Mutations in a minibinder against a MIP18 family-like protein

The target is a MIP18 family-like domain-containing protein. Its site is built from loops and short stretches of helix, and mixes hydrophobic side chains with acidic ones.

Target sequence: MVTEEKIRAALKECYDPEIPVNIVDLGLIYDIRIDGDNVEVDMTLTAPGCPMHVPMSEDARQKIEAIDGVKSAKVNVVWDPPWSPERLSSDAKKALGFGA

Starting binder, 90 residues: GIEVYERLLERARNSFLTYMDTRDSRELLKVFREAAEAFKRDGYLPEYYRAKSAIDFAARNRDKDYGTRLLRIYAMIHRDLLERIEELRQ

Modelled complex:
């Protein structure tokens, strides 16, 4: 069965090319929608003007499609609301040196 | 030396936390610039130039992506400071 937990686990294998933290822990995943075997994700990016945004969203899409039971995955890059630092997880904060 | 870099790490952490709480980035930018100058003084020119370029761009472009640019600069400087500290401890 396709679950949000499995999708988040797959997305944790995707990393920002310049920040050594996975895209889930960076807080880049805004929404996950599951309709049977079809998955749709809204994500934002840390550098919308950087040419790396296409590889990141395609990497996420491929990781989700690789989950057993997923027939299709769509990743939408969204820019609103803007990312904010409150979206950083506790693990991301530790990796970035905030972990006191 | 090591003490300068260790102090910059602590100040960068505290300044980013202040930015997250208040959205005031003045101290954070100051610390970033001080770290870049420390790299320049100590002859770490690649670290200096990449930090300076990113800092100057972020300071000129305070649009909706400003917070993500500050996070990227923080991550770069944090890594570079840690690498220099580790190198100096050898």
């Amino acid at each position: 069965m396709v679950t949000e937990e499995k999708i988040r686990a797959a997305l944790k294998e995707c990393y920002d090319p310049e920040i050594p933290v996975n895209i889930v822990d960076l807080g880049l995943i805004y929404d996950i929608r599951i309709d049977g075997d079809n998955v749709e994700v809204d994500m934002t990016l840390t550098a919308p003007g950087c040419p790396m945004h296409v590889p990141m969203s395609e990497d996420a899409r491929q990781k989700i499609e690789a989950i057993d039971g997923v027939k299709s995955a769509k990743v939408n890059v969204v820019w609103d609301p803007p990312w904010s630092p409150e979206r950083l997880s506790s693990d991301a904060k530790k990796a970035l040196g905030f972990g006191a | 030396g090591i003490e300068v870099y260790e102090r910059l790490l602590e100040r960068a952490r505290n300044s980013f936390l202040t930015y997250m709480d208040t959205r005031d980035s003045r101290e954070l930018l100051k610390v970033f610039r001080e770290a870049a100058e420390a790299f320049k003084r100590d002859g770490y020119l690649p670290e200096y130039y990449r930090a300076k370029s990113a800092i100057d761009f972020a300071a000129r472009n305070r649009d909706k992506d400003y917070g993500t640019r500050l996070l990227r600069i923080y991550a770069m400087i944090h890594r570079d400071l840690l690498e220099r500290i580790e190198e100096l401890r050898q």

All structures here come from modelling, and each effect on binding is predicted from those structures rather than measured. Every mutation is made in the binder, and every mutant is compared with the parent, the best design up to that point.

1. Q: What does Arg72Asn, in helix 4, do? A: It is predicted to weaken binding. Arg72 forms a salt bridge with target Glu18 and lies against target Ile19 and Ala47. Short, neutral asparagine probably cannot replace that charge pair, though the mutant's pose is too uncertain to confirm this.

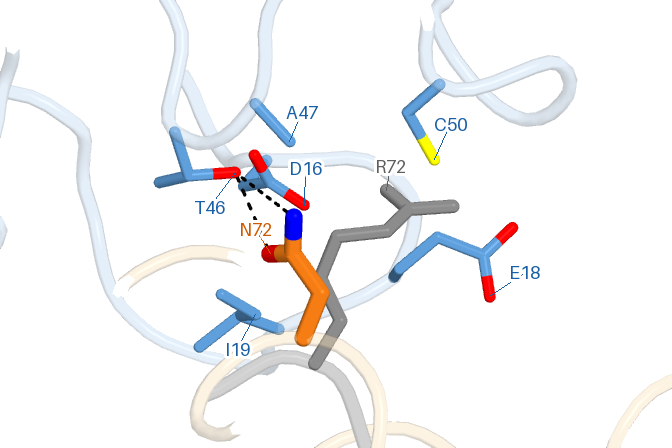
Arg72Asn, with the old side chain in gray, the new one in orange, and target residues including Glu18, Ile19 and Ala47 in blue. The close-ups each come from a single predicted structure, whose polar contacts are dashed; the discussion ignores those that don't recur across predictions.

2. Q: How does Arg13Lys, in helix 1, fare? A: Predicted binding is essentially unchanged, and the parent stays. Both long, positive side chains rest against target Gly97 and Phe98, so they appear to do the same job.

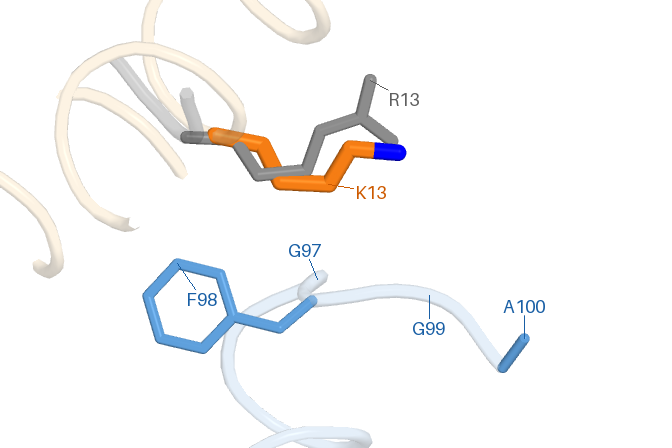
Arg13Lys beside target Gly97, Phe98, Gly99 and Ala100.

3. Q: What follows from Tyr19Arg, in helix 1? A: The modelled interaction gets weaker. Tyr19 only grazes target Pro85, and the mutant cannot be placed reliably on the target. So light a contact does not explain the loss.

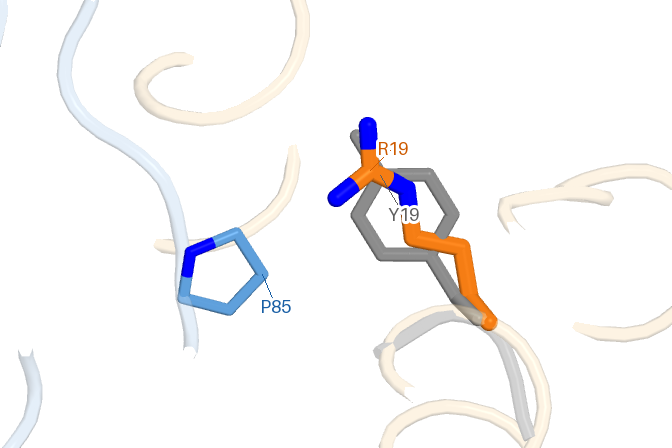
Tyr19Arg, laid onto the parent's pose, near target Pro85.

4. Q: What about Tyr19Phe? A: Predicted binding is reduced. Phenylalanine keeps the ring and lacks only the hydroxyl, yet no dependable binding arrangement emerges. The hydroxyl may matter, but the faint contact with target Pro85 does not reveal why.

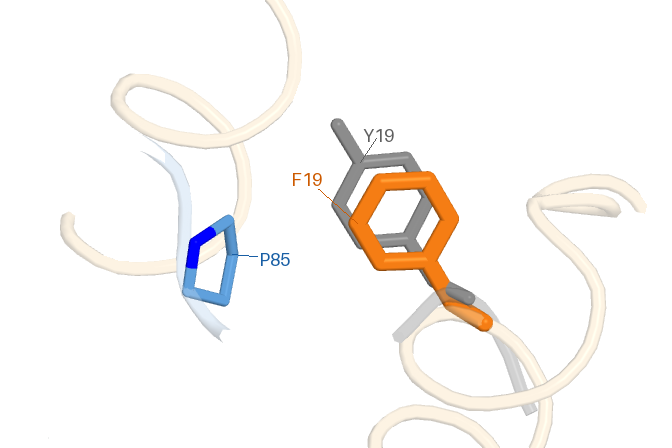
Tyr19Phe near target Pro85.

5. Q: How does Arg72Ile compare with the parent? A: It is predicted to weaken binding. Isoleucine offers hydrophobic surface but no charge for target Glu18, and the mutant's placement is uncertain. Together with the asparagine result, this suggests that the position needs arginine's reach, its charge, or both.

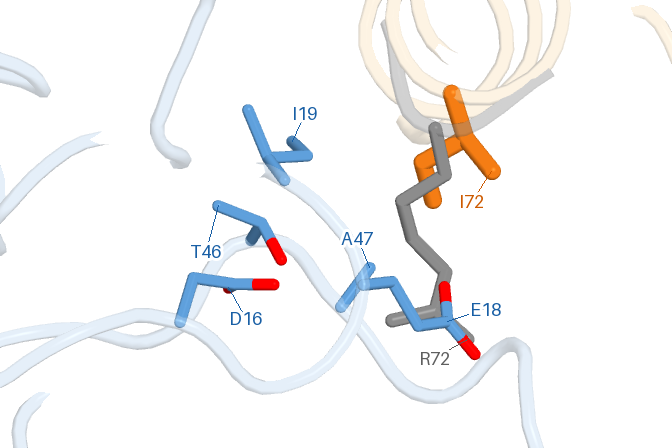
Arg72Ile with target Glu18, Ile19, Thr46 and Ala47.

6. Q: What is the effect of Tyr19Thr? A: Predicted binding is reduced. A small, branched side chain replaces the ring near target Pro85, and the complex has no trustworthy pose. Since arginine and phenylalanine also lose ground, tyrosine may support the binder's own structure, although the contacts do not establish that.

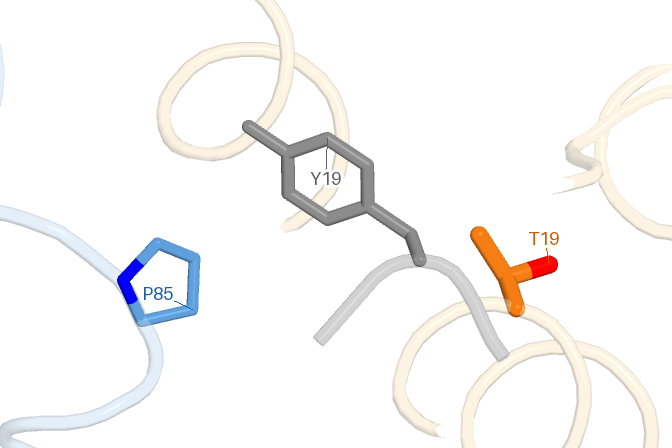
Tyr19Thr near target Pro85.

7. Q: What happens with Ala75Asp, in helix 4? A: The modelled interaction gets weaker. Alanine's methyl group sits against target Ile19. The mutant's geometry is unresolved, but pressing a carboxylate against that hydrophobic side chain would probably be costly.

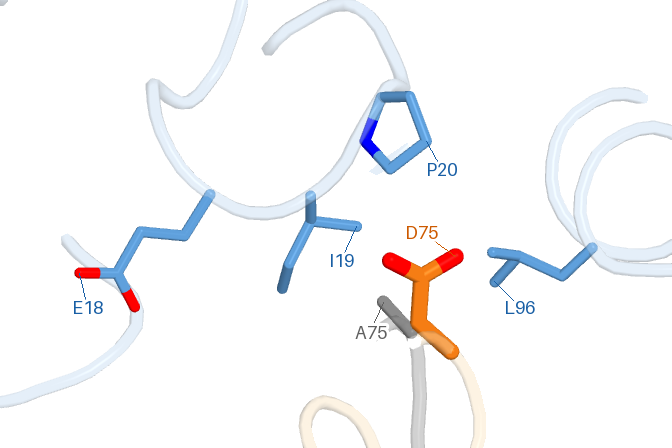
Ala75Asp with target Glu18, Ile19, Pro20 and Leu96.

8. Q: How does His78Arg, in helix 4, fare? A: Predicted binding is improved, and this mutant becomes the parent. Both residues touch target Leu96 and hydrogen-bond to its backbone. Elsewhere, binder Phe16 loses contact with target Pro85, and binder Leu71 with target Leu88. The longer, more flexible arginine may reach the backbone more comfortably, but the contacts alone do not explain the gain.

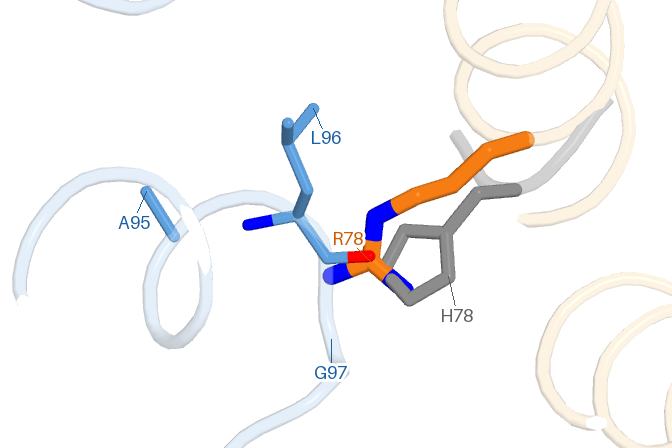
His78Arg beside target Ala95, Leu96 and Gly97.

9. Q: What does Pro46Asp, in helix 3, do? A: It leaves predicted binding about the same and is not kept. Neither residue makes a lasting contact with the target, which probably explains the indifference.

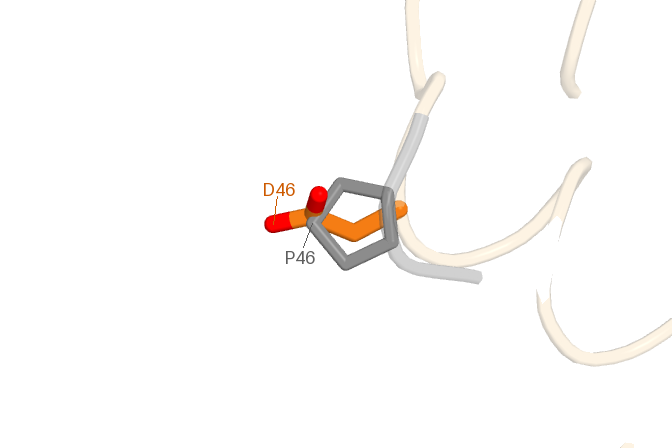
Pro46Asp, with no target residue close enough to be drawn.

10. Q: What follows from Thr68Met, in helix 4? A: It is predicted to strengthen binding greatly, and it joins Arg78 in the parent. Threonine and methionine both lie against target Thr46 and Trp83, while binder Tyr19 loses its contact with target Pro85. With no new partner to explain the gain, a plausible inference is that the long, flexible, nonpolar methionine fills the same space more fully.

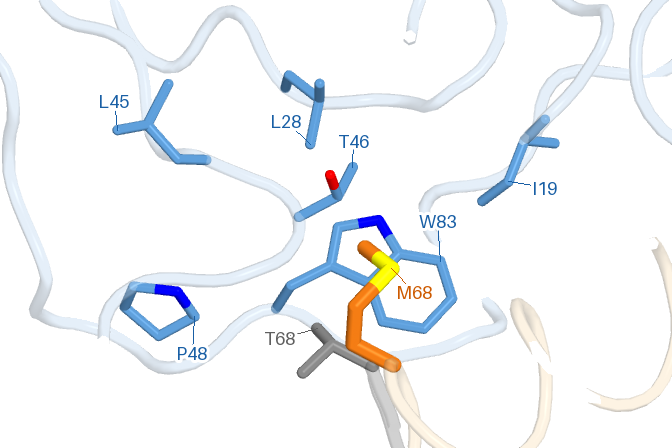
Thr68Met among target residues including Ile19, Leu28, Thr46 and Trp83.

11. Q: How does Leu17Tyr, in helix 1, compare with the parent? A: Predicted binding is reduced. Tyrosine keeps leucine's contact with target Phe98 and adds a hydrogen bond to that residue's backbone, so the contacts do not account for the loss. The bulkier, more polar side chain may cost more to accommodate than the bond repays.

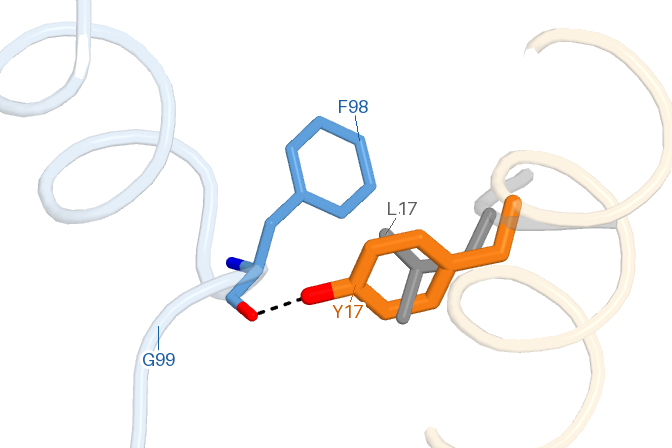
Leu17Tyr beside target Phe98 and Gly99.

12. Q: What is the effect of Arg13Gln? A: The modelled interaction is about as strong as before, so arginine stays. In this parent Arg13 touches target Phe98. Glutamine meets target Gly97 instead, and binder Met20 picks up a contact with target Phe98. The positive charge seems dispensable.

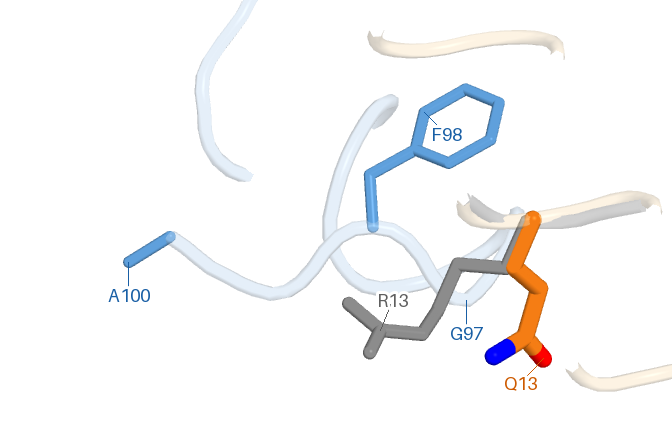
Arg13Gln with target Gly97, Phe98 and Ala100.

13. Q: What happens with Arg33Tyr, in helix 2? A: Predicted binding hardly moves, and the parent is retained. Neither side chain engages the target consistently, so exchanging a charge for a ring apparently matters little here.

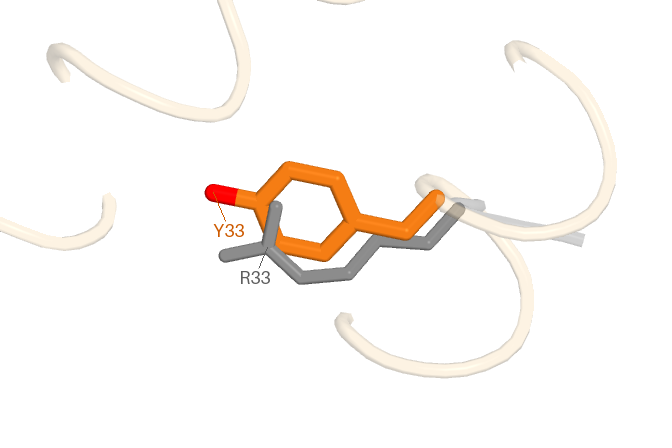
Arg33Tyr, with no target residue near enough to be shown.

14. Q: How does Ala75Gly fare? A: The modelled interaction gets much weaker. Removing the methyl group removes the contact with target Ile19. The salt bridge from binder Arg72 to target Glu18 also goes, as does the contact of binder Asp65 with target Pro48, although binder Met20 gains one with target Phe98. Glycine may both leave a gap and loosen the helix. With the aspartate result, this points to a need for a small nonpolar side chain.

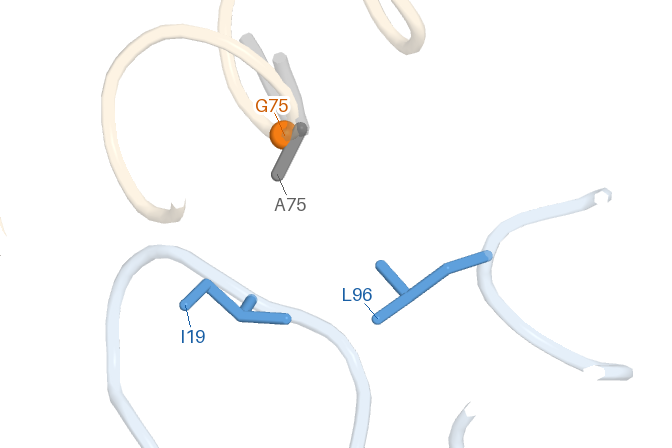
Ala75Gly with target Ile19 and Leu96.

15. Q: What does Asp65His, in the loop before helix 4, do? A: It is predicted to strengthen binding and is carried forward. Histidine keeps aspartate's contact with target Pro48 and also reaches target Trp79, while binder Lys64 gains a salt bridge with target Asp80. A ring probably suits the proline and tryptophan surfaces better than a carboxylate does, and removing the negative charge may help the neighbouring lysine pair with the target.

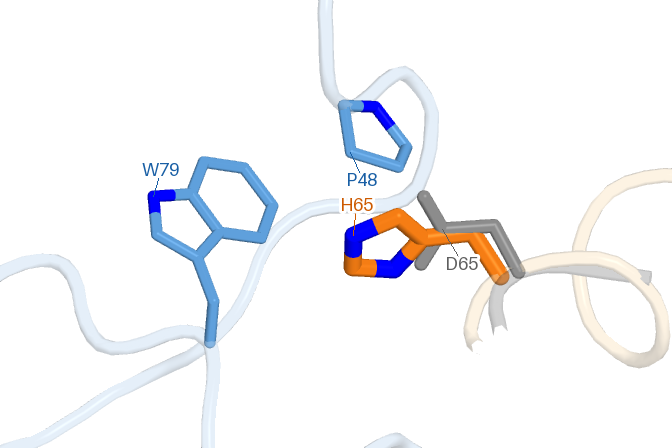
Asp65His beside target Pro48 and Trp79.

16. Q: What follows from Arg13Met? A: Predicted binding is effectively unchanged, and the parent stands. Arg13 now hydrogen-bonds to the backbone of target Gly97 and Ala100 and rests on target Phe98. Methionine keeps only the Phe98 contact, which suggests that those hydrogen bonds add little.

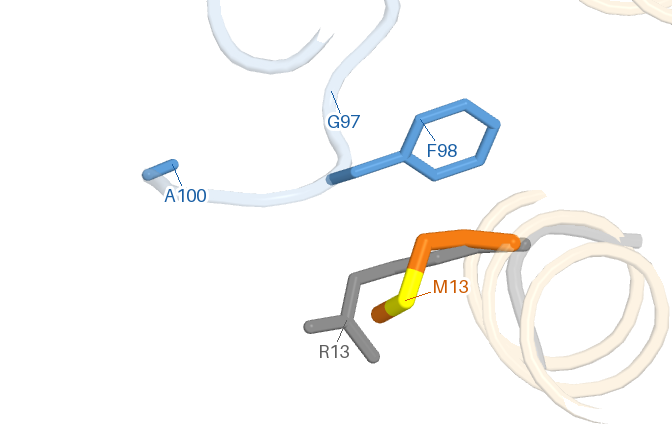
Arg13Met with target Gly97, Phe98 and Ala100.

17. Q: How does Met68Val compare with the parent? A: It is predicted to weaken binding, so methionine stays. Valine still touches target Thr46 and Trp83, but like threonine it is short and branched near the backbone. Nonpolar character alone seems insufficient, and length or flexibility probably matters too.

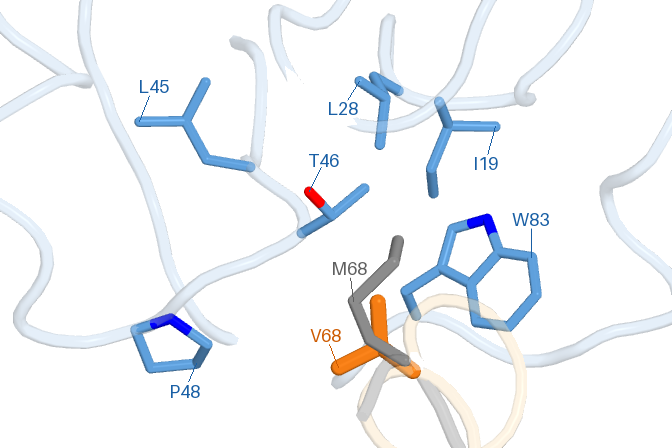
Met68Val among target residues including Ile19, Leu28, Thr46 and Trp83.

The best design overall carries Asp65His + Thr68Met + His78Arg. Its predicted binding is greatly improved over the start, and its interface is modelled with confidence.

Final sequence: GIEVYERLLERARNSFLTYMDTRDSRELLKVFREAAEAFKRDGYLPEYYRAKSAIDFAARNRDKHYGMRLLRIYAMIRRDLLERIEELRQ

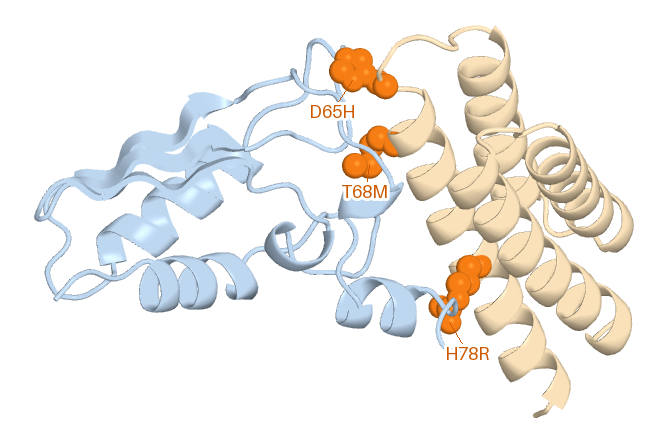
The whole final complex, with the target in pale blue, the binder in pale orange, and the side chains that differ from the start as orange spheres.

The predictions favor a binder that engages this target through helix 4 and the loop before it. Position 68 does best with long, flexible methionine against target Thr46 and Trp83. Around target Ile19, the favored design has small, nonpolar Ala75, the untested Leu71, and Arg72, whose charge pairs with target Glu18. Arginine is preferred to histidine at position 78, where it joins binder Tyr74 in hydrogen-bonding to the backbone of target Leu96. In the loop, a histidine ring at position 65 suits target Pro48 and Trp79, with binder Lys64 paired to target Asp80.

Helix 1 supplies a second hydrophobic surface, with binder Phe16 and Leu17 on target Phe98 and binder Met20 on target Pro85. Just beyond it, binder Arg23 pairs with target Glu86. The predictions also favor keeping binder Tyr19, despite its minimal contact. Position 13 tolerates lysine, glutamine and methionine, and the mutations tried at 33 and 46 make little difference. The choices to avoid, as modelled, are short branched residues at 68, shorter uncharged ones at 72, aspartate or glycine at 75, and tyrosine at 17.